# Editing an antibody against a MoaD/ThiS family protein

Our target was a MoaD/ThiS family protein from Sphingomonas chungangi. The site was a stretch of strands with exposed hydrophobic side chains, bordered by loops and short helical segments rich in charged residues.

Target sequence: MKSIPWNDMAVLLVEAPGGREIAAEGTLRQMVNRIAARPPSEWHRFAISLPDRRVAPFAYENDDVVVLVDAIRRGADQPR

Starting antibody Fv, heavy and light chains: VH: EVQLVESGGGLVQPGKSLKLSCEASGFTFSSKDMHWVRQAPGRGLESVAYISNKSYSIKYADAVKGRFTVSRDNAKNLLFLQMNILKSEDTAMYYCARLSVTSGYWGQGTMVTVSS VL: DIQMTQSPSSLPASLGDRVTINCQASQDLLKFLNWYQQKPGKAPKLLIYYADFLEDGVPSRFSGSGSGRDSSFTISSLESEDIGSYYCQQSFNRLVTFGPGTKLEIK

Co-folded model of the target and the binder:
Amino acid sequence: MKSIPWNDMAVLLVEAPGGREIAAEGTLRQMVNRIAARPPSEWHRFAISLPDRRVAPFAYENDDVVVLVDAIRRGADQPR
Amino acid sequence: EVQLVESGGGLVQPGKSLKLSCEASGFTFSSKDMHWVRQAPGRGLESVAYISNKSYSIKYADAVKGRFTVSRDNAKNLLFLQMNILKSEDTAMYYCARLSVTSGYWGQGTMVTVSS
Amino acid sequence: DIQMTQSPSSLPASLGDRVTINCQASQDLLKFLNWYQQKPGKAPKLLIYYADFLEDGVPSRFSGSGSGRDSSFTISSLESEDIGSYYCQQSFNRLVTFGPGTKLEIK
């Protein structure tokens, strides 16, 4: 991933028996921190939507989620 | 260029089995979720199956659950649909598709006709 | 399961008309909605993604709008090459679903 928009508004989605559900909303940083608090075996259940963006990326799926969690754990999300 | 080429369609009798294949090229197949979508003659589009890039998530339409199995071979860039216990209502053009929130790539389809 | 409906099911229109097709979902989709065009004998072609973004190479007379449960698709000035069927598609769930389609015809 190139530039990660940590401060953009984001919606956290989670896989549930009846389909995807909206789990939370906030900044991308906040959504990634919520995923990181879960066991790694559960991360594939999550996706992130960035509904206010007018340029890519618009969503993070699958392996994107792992990359984001790895980035936040290395401190790549630190305030400018 | 993204290319998806389906094969394995044909005429089969009800109750029989058929396996469809889709060969992908022009993109990193192992990083993309894949779909099977069908269209009965003169009808609309109907999603059949979904498989995530690493096969951790697999979903089926209710009409095919327990009869159809989607799988993929990421080393060979192949997507498969095993269709068992075929019914006349399964008669359709079957499309291999790479669908996401920002993309939609489709093959030309392979025709499956289930008739006695 | 997300159920999708479209209106109208058939749309006769004249060249140069402004054409609007509506799509309704059984639940909030956020902006996870795409629009496809399908010409007879061809695979579907993506026109609009993420509710209102135009796919590269698609003419600017096509547009999408809306979010949540209600979305619309507009052709600002109908051209003869626009004849075909149009489908909305939710991309909110991993298993996508399509609207029943709208057949656009020149009258």
């Amino acid at each position: 991933m190139k530039s990660i928009p940590w401060n953009d508004m984001a919606v956290l989605l989670v896989e549930a028996p009846g389909g995807r559900e909206i789990a939370a909303e906030g900044t991308l940083r906040q959504m990634v921190n919520r995923i990181a608090a879960r066991p790694p075996s559960e991360w594939h259940r999550f996706a992130i939507s960035l509904p206010d963006r007018r340029v890519a990326p618009f969503a993070y799926e699958n392996d994107d989620v792992v990359v984001l969690v790895d980035a936040i754990r290395r401190g790549a999300d630190q305030p400018r | 260029e993204v290319q998806l080429v389906e094969s394995g369609g044909g005429l089969v009798q009800p109750g029989k089995s058929l396996k469809l294949s889709c060969e992908a090229s022009g993109f990193t197949f192992s990083s993309k979720d894949m779909h099977w979508v069908r269209q009965a003659p003169g009808r609309g589009l109907e999603s059949v199956a979904y498989i995530s890039n690493k096969s951790y998530s697999i979903k089926y339409a209710d009409a095919v659950k327990g009869r159809f199995t989607v799988s993929r071979d990421n080393a060979k860039n192949l997507l498969f649909l095993q269709m068992n216990i075929l019914k006349s209502e399964d008669t359709a053009m079957y499309y291999c598709a790479r669908l996401s929130v920002t993309s939609g790539y489709w093959g030309q389809g392979t025709m499956v006709t289930v008739s006695s | 399961d997300i159920q999708m409906t479209q209106s109208p099911s058939s749309l006769p229109a004249s060249l140069g008309d402004r054409v609007t097709i509506n799509c309704q979902a059984s639940q909030d989709l956020l902006k996870f909605l795409n629009w496809y065009q399908q010409k007879p004998g061809k695979a579907p072609k993506l026109l609009i993604y993420y509710a209102d973004f135009l796919e590269d190479g698609v003419p600017s007379r096509f547009s999408g709008s809306g979010s949540g449960r209600d979305s619309s698709f507009t052709i600002s000035s109908l051209e003869s090459e626009d004849i075909g069927s149009y489908y909305c598609q939710q991309s909110f769930n991993r298993l996508v679903t399509f609207g029943p389609g709208t057949k656009l015809e020149i009258k």

The structures and binding effects you will meet here, however plausible, were only predicted, never measured. Numbering runs sequentially along each chain, not by an antibody scheme. Antibody residues are labelled heavy or light, and all others belong to the target.

At the start, light Leu30, Phe32 and Phe92 covered the hydrophobic patch of Val11, Leu13 and Ile22. Light CDR-L2 met the loop carrying Pro51, Arg54 and Phe58, while light Arg94 and the heavy chain reached Glu15, Asn62 and Asp63. Each design was made from, and compared with, the best so far, which I'll call the parent.

## Light Y50F

When light Y50F was applied, predicted binding stayed flat. This CDR-L2 tyrosine had hydrogen-bonded to Ser49 and the Phe58 backbone. Phenylalanine gave up those bonds but still rested against Pro51 and Phe58, so the ring seemed to matter more than its hydroxyl. The parent stayed.

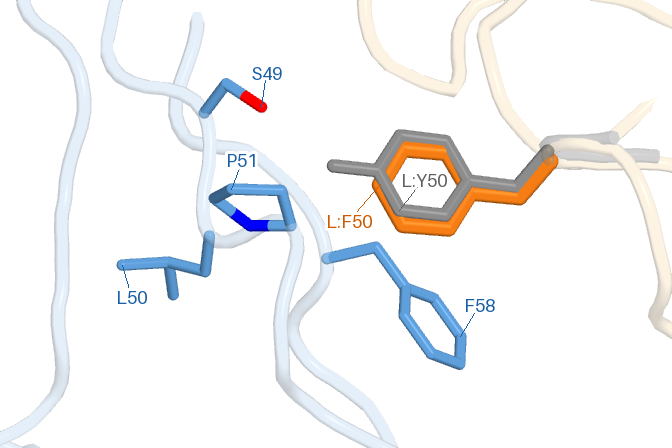
Light Y50F near Ser49, Pro51 and Phe58, with the old side chain gray, the new one orange and target residues blue. Only one of the repeated predictions is pictured each time, with dashes for its possible hydrogen bonds; a bond that most other predictions lack is treated as absent in the text.

## Light F53W

Against the target, the light F53W variant was predicted to perform far worse than the parent. Further along CDR-L2, tryptophan kept phenylalanine's contacts with Arg54 and Phe58 and added Val55, while light Lys31 left Pro51. The larger ring may have fitted awkwardly, but the contacts hardly explained so large a drop.

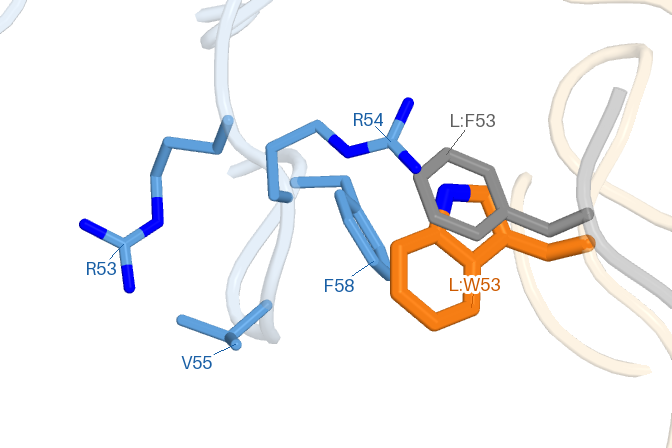
Light F53W beside Arg54, Val55 and Phe58.

## Light F32M and F53Y

With light F32M and F53Y in place, the target was engaged about as well as by the parent, in the prediction. In CDR-L1, methionine kept Leu13 but lost Ser49. The new tyrosine preserved the ring's packing and hydrogen-bonded to the Arg54 backbone. Elsewhere, light Asp1 gained a backbone bond to Gly18, light Tyr50 lost Ser49, and both it and light Lys31 lost Pro51. Gains and losses may have cancelled, and neither edit was kept.

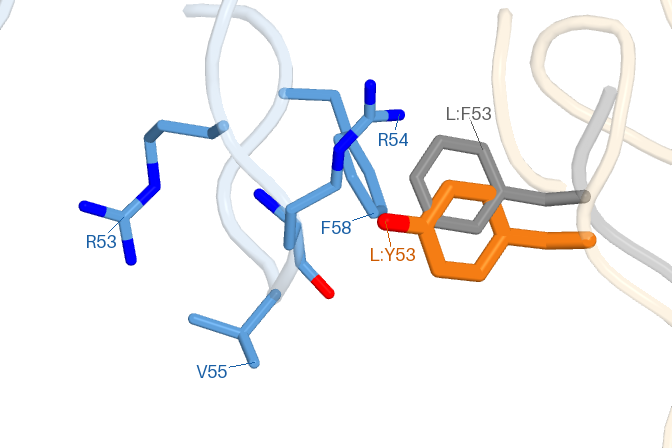
Light F53Y beside Arg54 and Phe58.

## Heavy Y50L

Applying heavy Y50L left predicted binding about level. Neither tyrosine nor leucine at this CDR-H2 position touched the target steadily. Contacts did appear elsewhere, from heavy Tyr56 to His44, heavy Ser57 to Glu15 and heavy Val101 to Ala59, but without a clear benefit, so the parent stood.

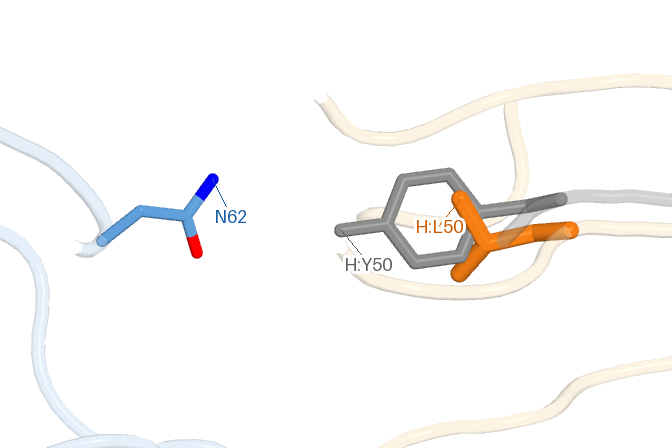
Heavy Y50L, shown with Asn62.

## Heavy Y50T

The heavy Y50T variant was computed to perform on par with the parent. Threonine made no lasting contact either. Heavy Tyr56 reached His44, light Arg94 lost its bond there, and heavy Asp33 sat near the like-charged Glu61. The position seemed tolerant, and its tyrosine remained.

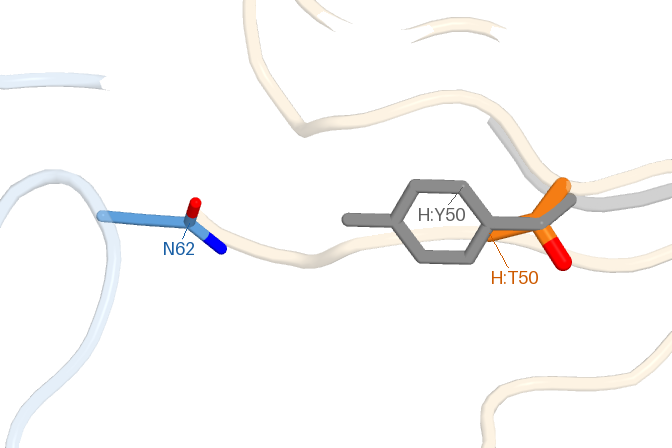
Heavy Y50T, shown with Asn62.

## Light L30Y and F53M

With light L30Y and F53M, modelled engagement was worse than the parent's. In CDR-L1, leucine had spanned Val11 and Ile22, whereas tyrosine reached only Ile22. Methionine held Phe58 but lost the phenylalanine's contact with Arg54. Light Lys31 also left Pro51, and light Arg94 left Asn62. Both edits thinned the packing, so either could have been responsible.

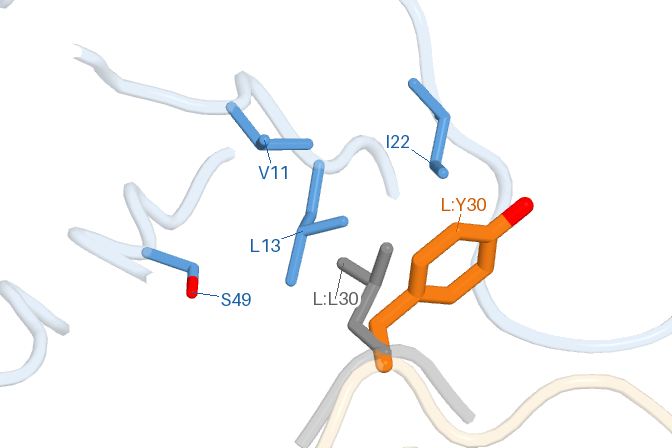
Light L30Y near Val11, Leu13 and Ile22.

## Light L30A and D52E

When light L30A and D52E were applied, predicted binding fell sharply. No reliable bound arrangement emerged, so we could not tell what became of the leucine's packing or the aspartate's salt bridge to Arg54. Alanine would cover much less of Val11 and Ile22, but this design alone could not separate the edits.

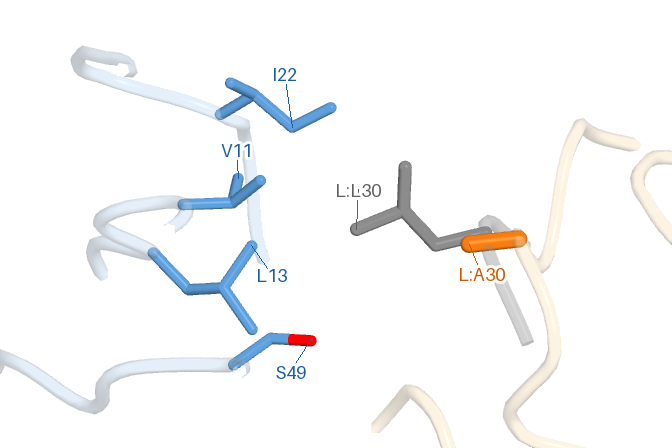
Light L30A, shown with Val11 and Ile22.

## Light R94T

The light R94T variant performed worse than the parent in the prediction. Despite lying near the positive Arg20, this CDR-L3 arginine had formed a salt bridge with Glu15 and hydrogen bonds to Asn62 and the His44 backbone. Threonine only grazed Glu15 and Arg20, and light Lys31 lost Pro51. Presumably a short, neutral side chain could not replace that polar network.

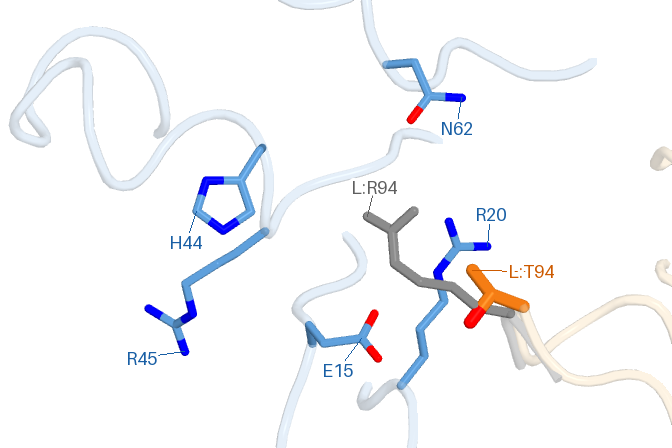
Light R94T near Glu15, Arg20, His44 and Asn62.

## Heavy D33G and light Y49H

With heavy D33G and light Y49H, the target was predicted to be engaged less well. Glycine removed a CDR-H1 hydrogen bond to Asn62, while the framework histidine settled against Phe58, which tyrosine had only brushed. Heavy Tyr56 gained His44, but light Arg94 lost Asn62, light Lys31 lost Pro51, and light Tyr50 lost its bond to the Phe58 backbone. Those losses may have outweighed the new packing, though neither edit was tested alone.

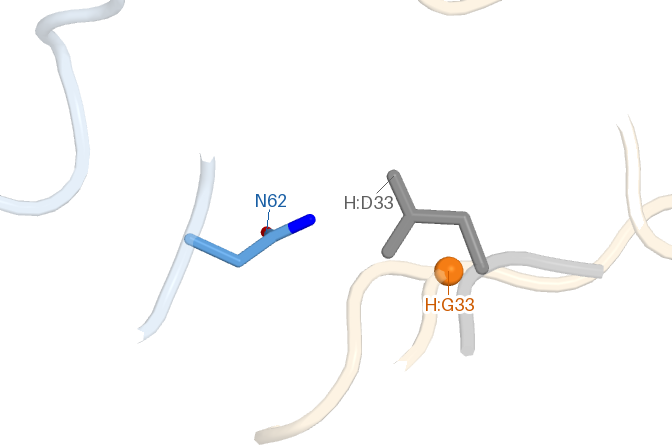
Heavy D33G beside Asn62.

## Light L30M and F32W

Applying light L30M and F32W raised predicted binding. Methionine kept Val11 and traded Ile22 for Leu13. Tryptophan retained phenylalanine's packing on Leu13 and Ser49, extended to Ala59 and Glu61, and hydrogen-bonded to Ser49. An indole offers both a broad face and a donor, which plausibly suited this partly polar surface, although the pair shared the credit for now.

Heavy Tyr56 also gained His44, and heavy Asp33 drew near Glu61. Notice that the links from light Lys31 to Pro51 and light Arg94 to Asn62 disappeared here too, so losing them did not by itself spoil a design. Both edits passed into the new parent.

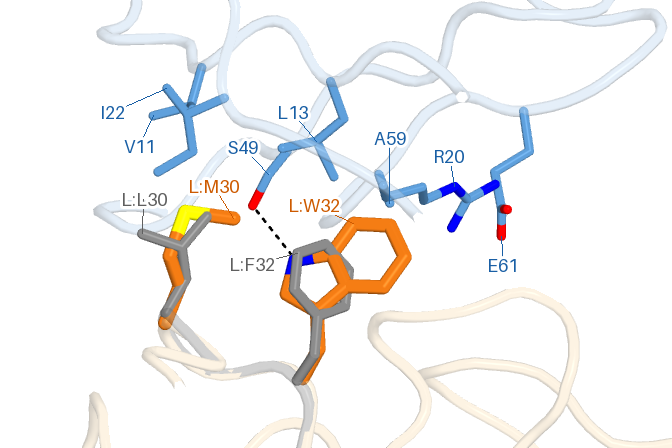
Light L30M and F32W among Val11, Leu13, Ile22, Ser49, Ala59 and Glu61.

## Light D52E

The light D52E variant was predicted to outperform its parent. Glutamate kept the CDR-L2 salt bridge to Arg54, and light Lys31 regained Pro51. The extra methylene may have let the charges pair more comfortably. This also cast suspicion on alanine in the earlier L30A and D52E design, though its parent had been different. Glutamate was carried forward.

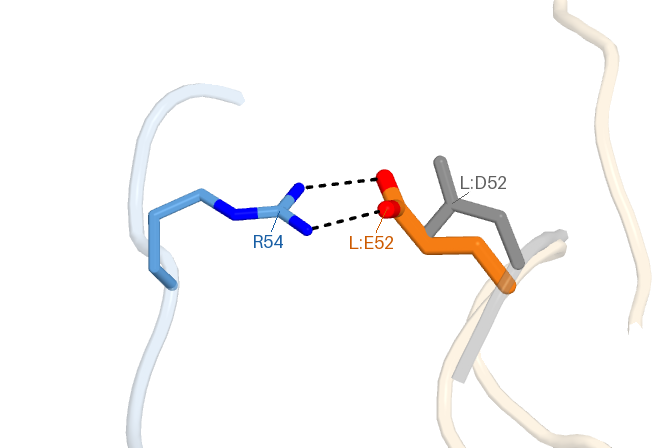
Light D52E beside Arg54.

## Light R94F

With light R94F, modelled engagement was worse than the parent's. Phenylalanine lay against Glu15 and Arg20 but could supply neither the salt bridge nor the bond to the His44 backbone. A new hydrogen bond from heavy Ser57 to Glu15 apparently did not compensate.

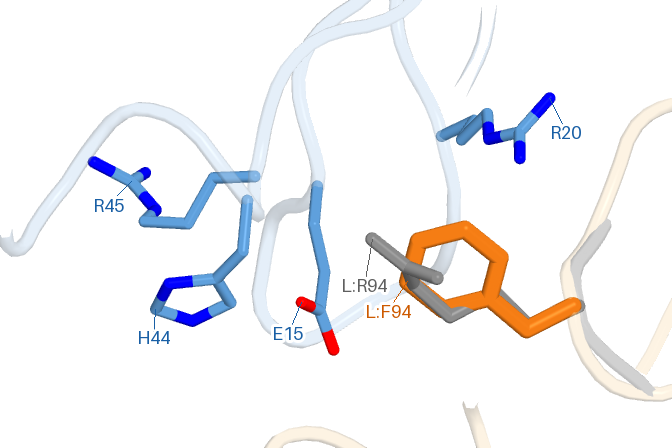
Light R94F near Glu15, Arg20 and His44.

## Light R94W

When light R94W was applied, predicted binding dropped steeply. Tryptophan touched Glu15, Arg20 and Arg45, and light Asn93 reached Gly19, but arginine's polar bonds were gone. Light Lys31 lost Pro51, and light Met30 lost Ile22, which it did reach in the current parent. All the replacements tried here suggested a need for arginine's charge and reach, which bulk could not meet.

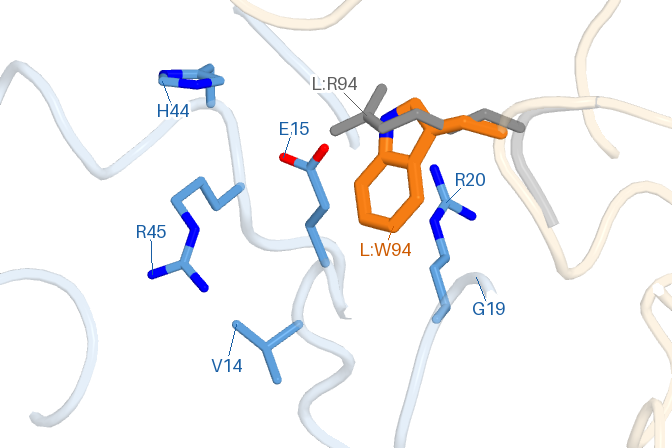
Light R94W among Glu15, Arg20, His44 and Arg45.

## Light Y49S and Y50W

The variant with light Y49S and Y50W was computed to perform worse than the parent. Serine gave up the contact that light Tyr49 now made with Phe58. Tryptophan kept only Phe58, losing Pro51 and the hydrogen bonds to Ser49 and the Leu50 and Phe58 backbones. Light Met30 left Ile22, and light Lys31 left Pro51. Since Y50F had been tolerated earlier, lost packing seemed the likelier cause, though either edit could have been to blame.

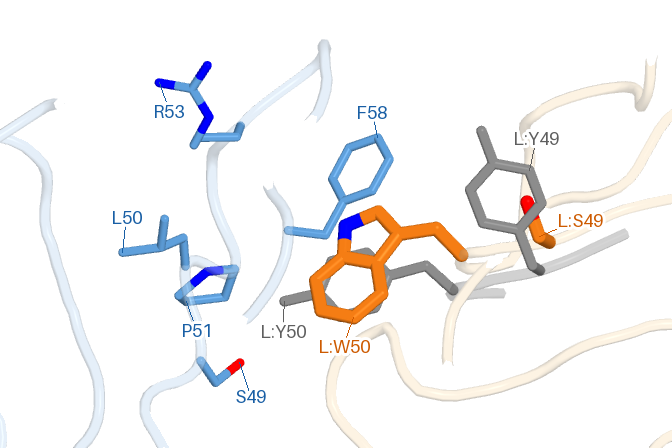
Light Y49S and Y50W near Ser49, Leu50, Pro51 and Phe58.

## Light S91W

With light S91W, the target was engaged far less well in the model. This CDR-L3 serine had scarcely reached Arg20. Tryptophan found Glu61, but light Met30 lost Ile22, and light Lys31 and Tyr50 both lost Pro51. The large ring may have pushed neighbouring loops off their partners.

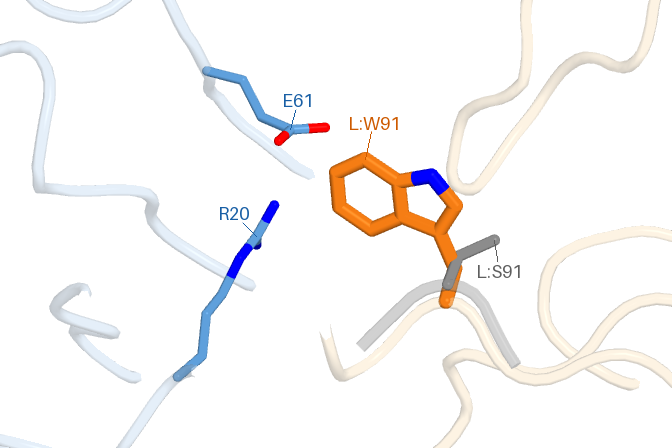
Light S91W, shown with Arg20 and Glu61.

## Heavy T102I and light N93W

Applying heavy T102I and light N93W greatly lowered predicted binding. In CDR-H3, isoleucine only skimmed Phe58, where threonine had packed. In CDR-L3, tryptophan spread over Glu15, Gly18, Gly19 and Arg20 but sacrificed asparagine's bond to the Arg20 backbone. Light Met30 lost Leu13 and Ile22, and light Lys31 lost Pro51. The interface may have shifted, but we could not assign that to either edit.

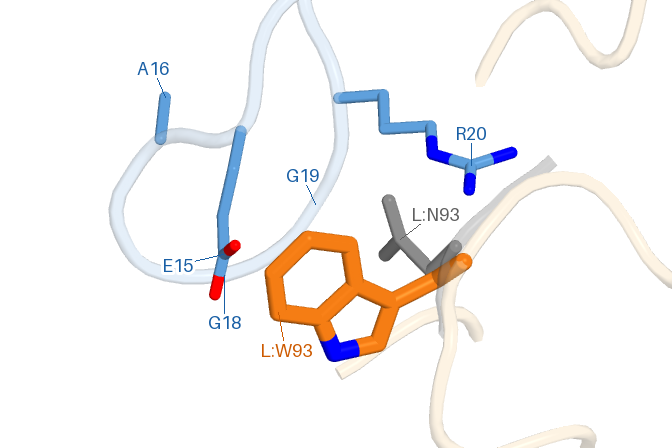
Light N93W beside Glu15, Gly18, Gly19 and Arg20.

## Light M30L

The light M30L variant was predicted to perform better than the parent, and it was kept. Restoring leucine preserved packing on Val11 and Ile22 while giving up Leu13, so the contacts alone did not explain the gain. Perhaps the branched, less flexible side chain fitted better. The reversal also suggested that light F32W had driven the earlier paired improvement.

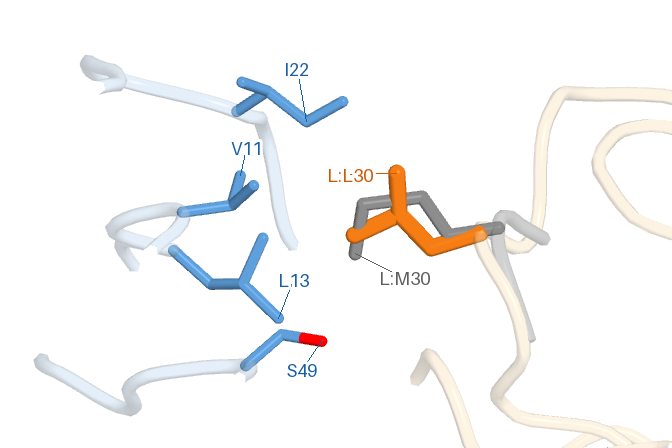
Light M30L near Val11, Leu13 and Ile22.

## What this target wanted from a binder

That design was the best overall. It differed from the start only by light F32W and D52E, and it was predicted to bind far better, with a confidently modelled interface.

Final antibody: VH: EVQLVESGGGLVQPGKSLKLSCEASGFTFSSKDMHWVRQAPGRGLESVAYISNKSYSIKYADAVKGRFTVSRDNAKNLLFLQMNILKSEDTAMYYCARLSVTSGYWGQGTMVTVSS VL: DIQMTQSPSSLPASLGDRVTINCQASQDLLKWLNWYQQKPGKAPKLLIYYAEFLEDGVPSRFSGSGSGRDSSFTISSLESEDIGSYYCQQSFNRLVTFGPGTKLEIK

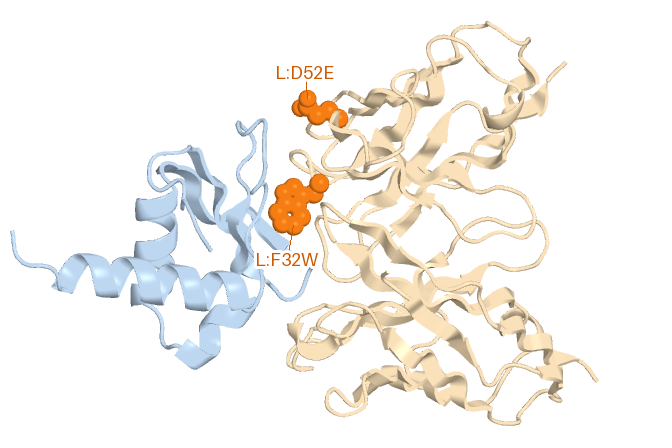
The final complex, with the target pale blue, the antibody pale orange and the side chains changed from the start as orange spheres.

So what did the predictions favor? On the hydrophobic strands, they favored light Leu30 over Val11 and Ile22, and light Trp32 reaching from Leu13 to Glu61 while bonding to Ser49, with light Phe92 alongside. Around Pro51 and Phe58, they favored phenylalanine- or tyrosine-sized rings at light positions 50 and 53, and glutamate at light 52 to meet Arg54. At Glu15, they favored the long, positive light Arg94. The best design also retained light Asn93 on the Arg20 backbone and the heavy chain's polar contacts, Asp33 and Asn53 with Asn62, Lys54 with Asp63 and Lys59 with Glu15, though none was tested alone.

The predictions argued against removing the charge at light 94 and against tryptophan at light 53, 91 or 94. More tentatively, because the evidence came from paired edits, they disfavored alanine or tyrosine at light 30 and tryptophan at light 50 or 93. Added bulk seemed to help only where it extended the existing packing and also found a hydrogen-bond partner.